# Editing a minibinder against a molybdopterin synthase subunit

The target is the molybdopterin synthase sulfur carrier subunit from Actinomycetes.

Target sequence: MTQTPAAAPETTAPQTAPAPTTAPLISVHLFAAAAAELGTAQTQVTGATVQGALENLLEGASDRARQVVERSSLLLNAVSCTDRERELADGDRLDVLPPFAGG

Starting binder: SDKYRELEIGFTKNDSPESIKDYVRRAARLAAQEGIFEIVLIAEDGMSKEVEDEIRSFAKEELKKYGIRAVFDYPR

Computed backbone of the complex, before any changes:
């Protein structure tokens, strides 16, 4: 039987992210057709994930703007990003580079 | 490699020269990370020759940093 005189062990060091009242605020930089369809080259949106930020960016946007952005390649902090469920942090930068529809 | 890909980026007359340059910088980073060694820059009708020349000069210097060939396709 253990006879350990013990201070109560409180090993509850949870990995708790900061508890923001809103989703992360990020900057979105839009190019070419994406900027044209959304009427700006740069804006800020909130979003917990890349996809969530894109949905907020596209709130009220035309069907064409949505198609352009959904087909676009993305850089997250200058790194190619294909996983749109990637989590975001405050101050992240997302670049939206639309494909050229040649032809 | 015998199967290079190219990245095509287009510009409208509504894009400022500075936004076009930023697009080139970002396209270069994307291309380098995806193993693309050629970027085709396509200027739409209505852009001034002065802006096109400015962008051509900028893009050649910028893409050279990544070993990426700049190809210019001015549709007129």
């Amino acid at each position: 039987m253990t006879q350990t005189p013990a201070a109560a062990p409180e090993t509850t060091a949870p990995q708790t992210a900061p508890a923001p009242t809103t989703a992360p605020l990020i900057s979105v930089h839009l190019f070419a057709a994406a900027a044209a369809e959304l009427g700006t080259a740069q804006t800020q949106v909130t979003g917990a994930t890349v996809q969530g930020a894109l949905e907020n960016l596209l709130e009220g946007a035309s069907d064409r703007a949505r198609q352009v952005v959904e087909r676009s390649s993305l850089l997250l902090n200058a790194v190619s990003c294909t996983d749109r469920e990637r989590e975001l942090a405050d101050g992240d930068r997302l670049d939206v580079l639309p494909p050229f529809a040649g032809g | 490699s015998d199967k290079y890909r190219e990245l095509e980026i287009g510009f409208t007359k509504n894009d400022s020269p500075e936004s076009i340059k930023d697009y080139v910088r970002r396209a270069a980073r994307l291309a380098a990370q995806e193993g693309i060694f050629e970027i085709v820059l396509i200027a739409e009708d209505g852009m001034s020759k002065e802006v096109e020349d400015e962008i051509r000069s900028f893009a050649k210097e910028e893409l050279k940093k990544y070993g990426i060939r700049a190809v210019f396709d001015y549709p007129r």

All structures and binding effects here are model predictions, and experiments might show something different.

## Round 1: Position 70

The edit is A to S at position 70, in the binder's third strand, and it is expected to help. Neither alanine nor serine keeps a steady contact with the target, so the interface does not explain the gain. S70 goes into the parent sequence, the best design so far and the basis for the next edit.

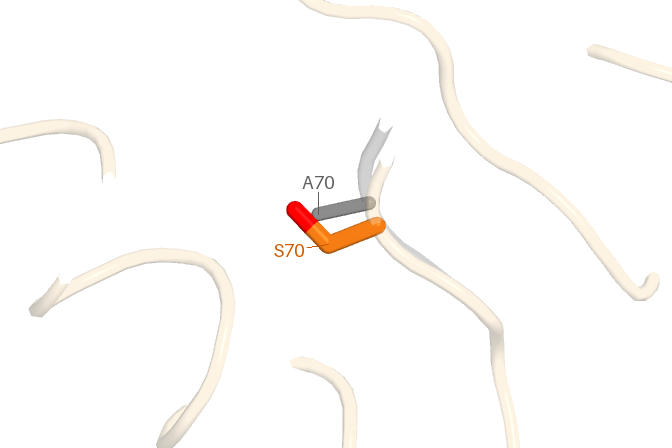
A to S at position 70, with the old side chain gray and the new one orange; target residues, blue in close-ups, are too distant to appear. Throughout, dashed lines are the polar contacts of just the one model drawn; the text goes by what most predictions agree on, which may be fewer bonds.

## Round 2: Position 26

R to Q at position 26, in the binder's first helix, scores far below the parent sequence. The arginine lies against target F31, L75, D95 and L97 and forms a salt bridge with D95, despite the nearby positive charge of target R93. With glutamine, the binder has no reliable predicted placement. Being shorter and neutral, glutamine probably gives up both packing and charge pairing, so R26 stays.

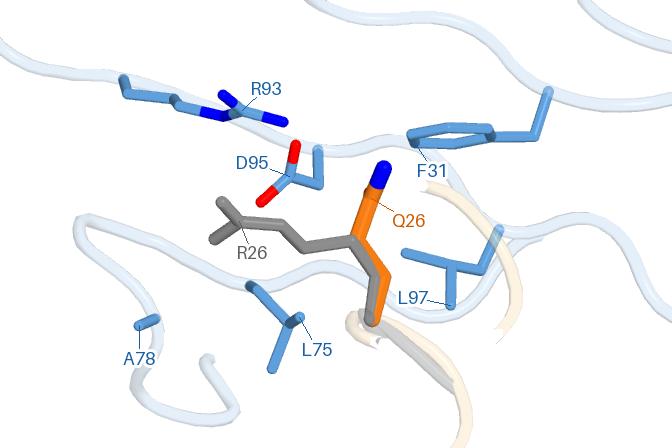
R to Q at position 26, overlaid on the earlier pose, with target F31, L75, R93, D95 and L97.

## Round 3: Positions 29 and 30

This round pairs R to Y at position 29 with L to D at position 30, and the predicted effect is strongly negative. In the parent helix, R29 only grazes target L75 and A78, while L30 rests on S73 and L75. The variant cannot be placed with confidence and is dropped. Burying a charged aspartate beside a leucine is a plausible cost, though the tyrosine may contribute too.

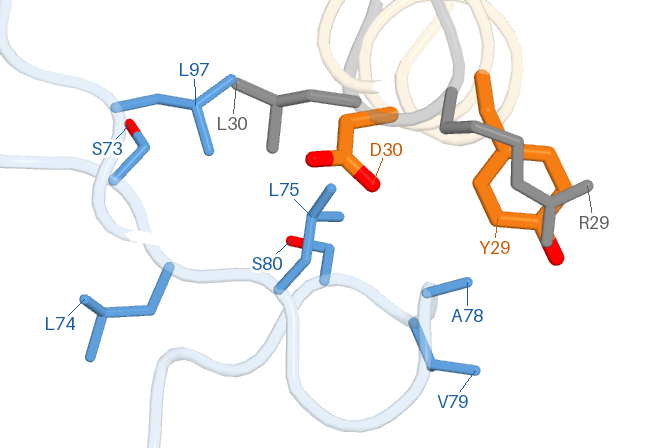
R to Y at position 29 and L to D at position 30, overlaid on the earlier pose, near target S73, L75 and A78.

## Round 4: Position 29

On its own, R to W at position 29 is expected to hurt badly. Tryptophan presses against target L75 and A78, which arginine hardly reaches, but the binder shifts and its Y23 loses a hydrogen bond to the backbone of target P98. The large ring seems to gain local contact at the expense of the overall fit. The parent sequence is unchanged.

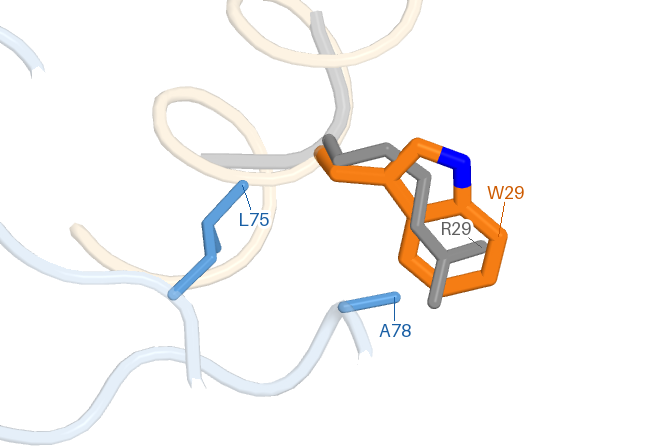
R to W at position 29, beside target L75 and A78.

## Round 5: Position 26

With R to Y at position 26, the design scores far below the parent sequence and is set aside. No dependable pose emerges. An aromatic ring could in principle suit target F31 and L97, but it cannot replace arginine's salt bridge to D95. As with glutamine, the missing charge is a likely part of the cost.

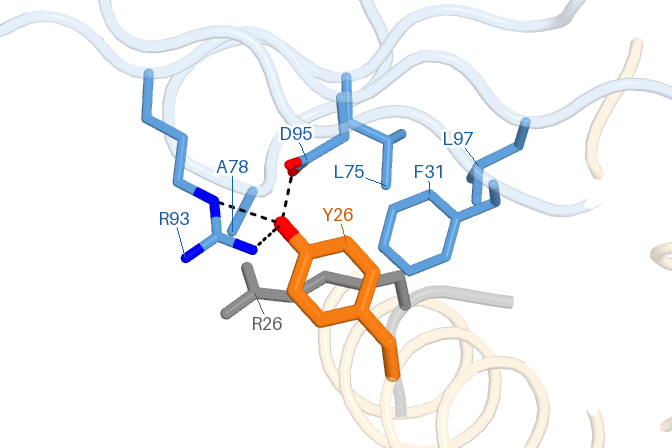
R to Y at position 26, among target F31, L75, R93, D95 and L97.

## Round 6: Position 10

G to F at position 10, in the binder's first strand, has a large negative predicted effect. Glycine sits just within reach of target A32 and F100, whereas phenylalanine only brushes A32.

Binder L30 gains contact with target L97, but binder D22 leaves target F31, binder I42 leaves target F100, and binder Y23 loses its hydrogen bond to target P98. The added bulk may disturb how the two surfaces meet, and G10 is retained.

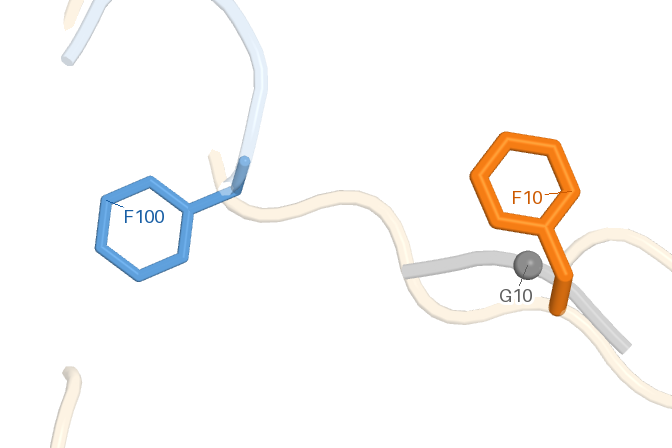
G to F at position 10, with target F100.

## Round 7: Positions 9 and 33

Together, I to T at position 9 and Q to R at position 33 are expected to hurt greatly. Binder I9 makes only glancing contact with target F100. Binder Q33 hydrogen-bonds to the backbone of target A78 and S80 and lies against V79 and S80.

The variant has no clear binding position and is discarded. Arginine may fail to reproduce the amide's hydrogen bonds, or threonine may unsettle the first strand.

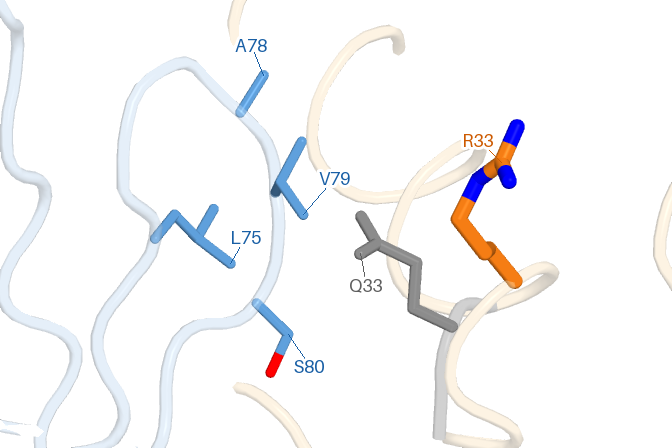
Q to R at position 33, near target A78, V79 and S80.

## Round 8: Positions 22 and 30

The combination of D to E at position 22 and L to F at position 30 scores above the parent sequence. Binder E22 preserves aspartate's contact with target F31 and its salt bridge to R93. Binder F30 keeps leucine's contacts with target S73 and L75 and extends to S80 and L97.

Elsewhere, binder Y23 gains packing against target P98, while binder E8 and R26 lose theirs against F100 and L75, respectively. The ring plausibly covers this partly hydrophobic patch more fully, but neither edit is tested alone. Both carry forward.

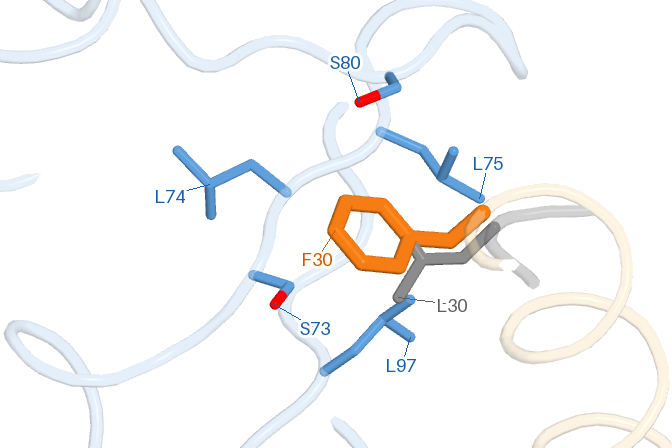
L to F at position 30, with target S73, L75, S80 and L97.

## Round 9: Positions 22, 33 and 70

Here the edits are E to N at position 22, Q to K at position 33 and S to A at position 70. The predicted effect is sharply negative, and none is kept.

The pose becomes uncertain. Neutral asparagine cannot form a salt bridge with target R93, and lysine may fit poorly where glutamine bonds to the backbone of target A78 and S80. Alanine also undoes the first round's edit, so the loss has several possible sources.

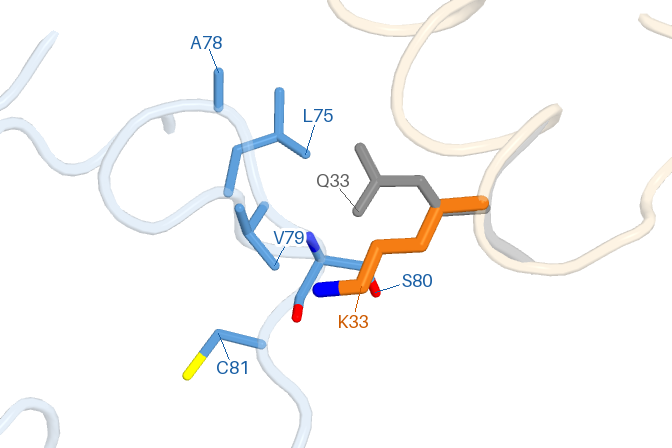
Q to K at position 33, overlaid on the earlier pose, near target A78, V79 and S80.

## Round 10: Positions 2, 23 and 29

D to N at position 2, Y to F at position 23 and R to I at position 29 are jointly expected to help. Binder position 2, in a loop, has no lasting target contact before or after. F23 keeps tyrosine's packing against target F31, A32, L97 and P98, although losing the hydroxyl removes the hydrogen bond to P98.

Binder I29 contacts target L75 as well as A78, where arginine rests only on A78. A compact hydrophobic side chain may suit that nonpolar spot, though the credit cannot be divided. All three edits join the parent sequence.

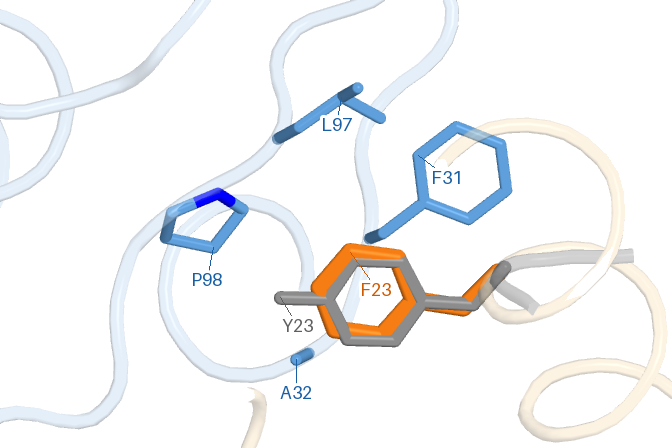
Y to F at position 23, with target F31, A32, L97 and P98.

## Round 11: Positions 10, 19 and 75

A variant with G to L at position 10, S to D at position 19 and P to W at position 75 scores below the parent sequence. Binder L10 and W75 both settle against target F100, which their predecessors only skim, while position 19 stays at the fringe of target F31.

Binder E8 also gains packing with F100, and binder E44 loses it. These contacts do not readily explain the decline, but they show that more contact need not mean a better design. The edits are dropped.

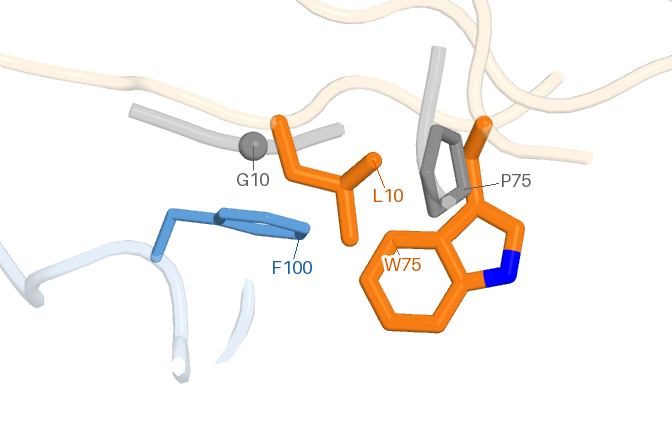
G to L at position 10 and P to W at position 75, around target F100.

## Round 12: Position 29

For I to F at position 29, the predicted effect is strongly negative. Isoleucine sits on target L75 and A78, but phenylalanine ends up against F100, and binder R26 picks up target L97. This change of partners suggests that the ring, like tryptophan earlier, is hard to accommodate in the original arrangement. I29 stays.

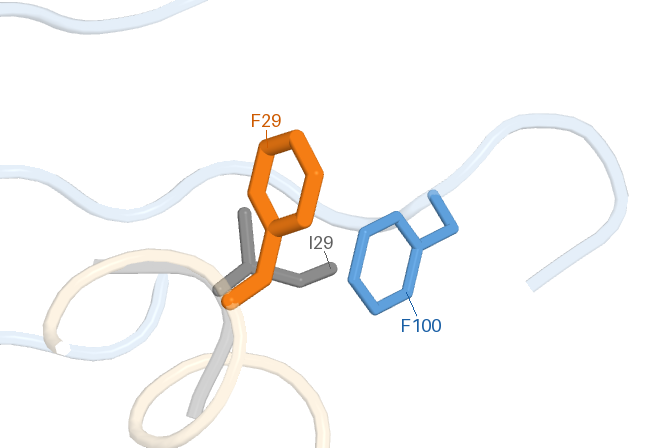
I to F at position 29, with the old binder overlaid on the new pose and target F100 drawn.

## Round 13: Positions 22, 23 and 30

E to N at position 22, F to R at position 23 and F to Y at position 30 together score far below the parent sequence. The variant lacks a convincing pose and is rejected.

Each edit has a possible cost. Asparagine removes the charge facing target R93, arginine brings a charge to the nonpolar patch around target F31, and tyrosine adds a hydroxyl near target L75 and L97.

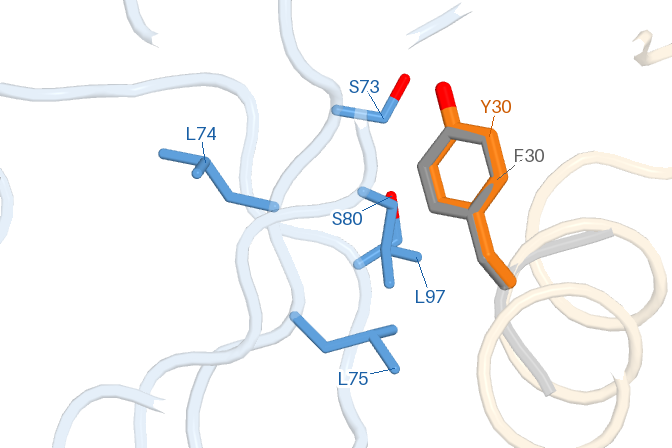
F to Y at position 30, overlaid on the earlier pose, with target S73, L75, S80 and L97.

## Round 14: Positions 10, 23 and 26

This round combines G to T at position 10, F to R at position 23 and R to K at position 26. The set is expected to hurt severely and is not adopted.

The binder's placement is unresolved. Threonine adds bulk near target A32 and F100, and arginine replaces a well-packed ring. Lysine remains positive, but may not meet target D95 as arginine's broader tip does. Their separate effects are unknown.

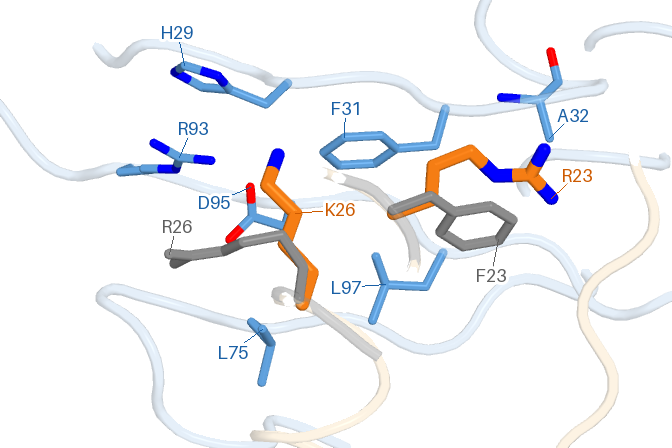
F to R at position 23 and R to K at position 26, overlaid on the earlier pose, near target F31, A32, D95 and L97.

## Round 15: Position 23

Taken alone, F to R at position 23 scores far below the parent sequence. Phenylalanine nestles among target F31, A32, L97 and P98, and with arginine no trustworthy pose is found. These nonpolar side chains probably offer little compensation for burying a charge. This edit could be enough to explain the previous two results, though that does not clear the accompanying edits. F23 remains.

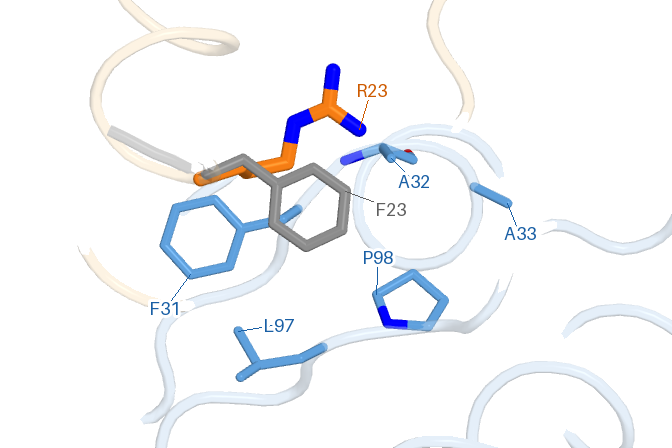
F to R at position 23, overlaid on the earlier pose, with target F31, A32, L97 and P98.

## Round 16: Position 29

I to S at position 29 is expected to hurt a great deal. Serine gives up isoleucine's contacts with target L75 and A78 and finds no steady replacement. The binder shifts, its E22 loses the salt bridge to target R93, and its R26 no longer packs against target D95. Serine appears too small and polar to support the helix here, so isoleucine is kept.

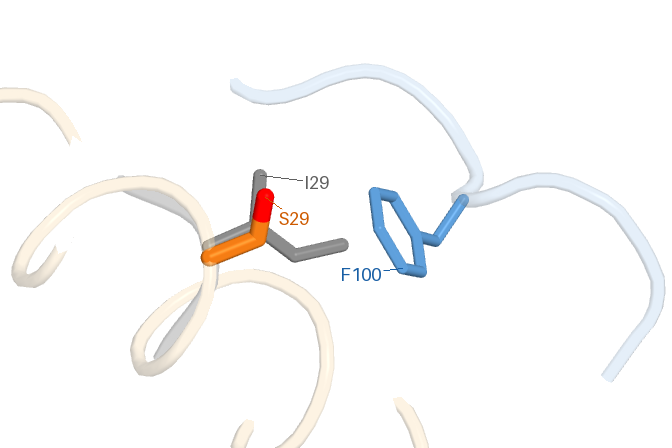
I to S at position 29, with the old binder overlaid on the new pose and target F100 drawn.

## Round 17: Positions 22 and 30

The predicted effect of E to G at position 22 with F to T at position 30 is strongly negative, and the parent sequence stands. No well-defined pose results. Glycine removes the side chain that meets target F31 and R93, while threonine is probably too small to span target S73, L75, S80 and L97. Either may also weaken the helix.

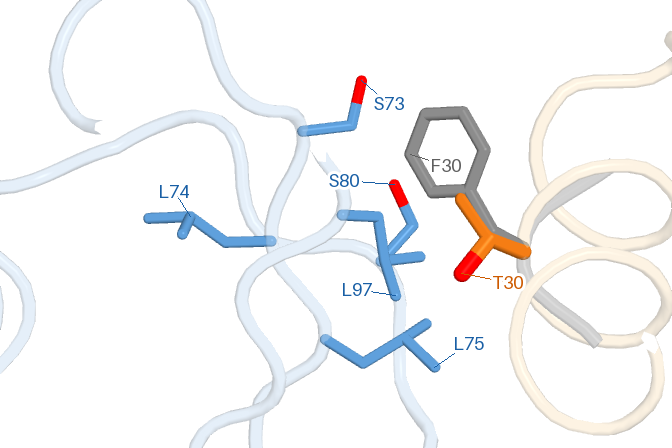
F to T at position 30, overlaid on the earlier pose, with target S73, L75, S80 and L97.

## What this target wants from a binder

The best design comes from round 10. It scores far above the start, has a confidently predicted interface, and carries the new residues N2, E22, F23, I29, F30 and S70.

Final binder: SNKYRELEIGFTKNDSPESIKEFVRRAAIFAAQEGIFEIVLIAEDGMSKEVEDEIRSFAKEELKKYGIRSVFDYPR

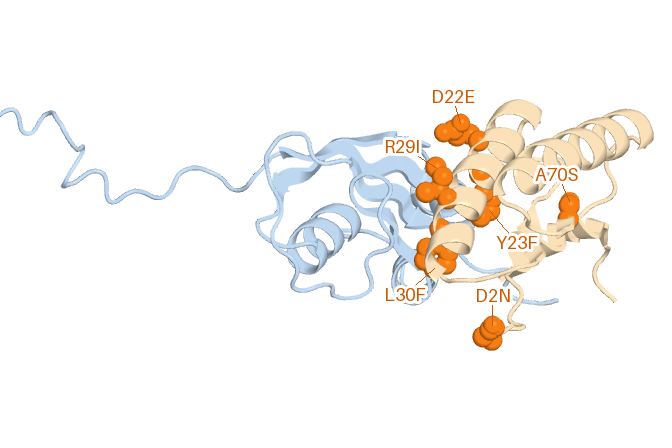
The final complex, with the target pale blue, the binder pale orange and side chains that differ from the start as orange spheres.

The predictions favor a binder helix with a hydrophobic face bordered by specific polar contacts. Phenylalanine at position 23 covers target F31, A32, L97 and P98, and another at position 30 covers target S73, L75, S80 and L97. Position 29 seems to need a medium-sized hydrophobic side chain against target L75 and A78, since isoleucine fares far better than phenylalanine or serine.

At the border, the favored design has an acidic residue at position 22 for target R93 and arginine at position 26 for target D95. Binder Q33 hydrogen-bonds to the backbone of target A78 and S80, with binder E34 also bonding to S80. The evidence for positions 22, 30 and 33 comes only from combined edits, and position 34 is untested.

Outside the helix, target F100 makes a backbone hydrogen bond with binder E8 and rests against binder I42 and E44. Glycine is favored at nearby binder position 10, where every variant with a larger residue scores lower. The predictions also argue against placing charge on the hydrophobic face at position 23 or 30, removing either salt bridge, or putting an aromatic ring at position 29.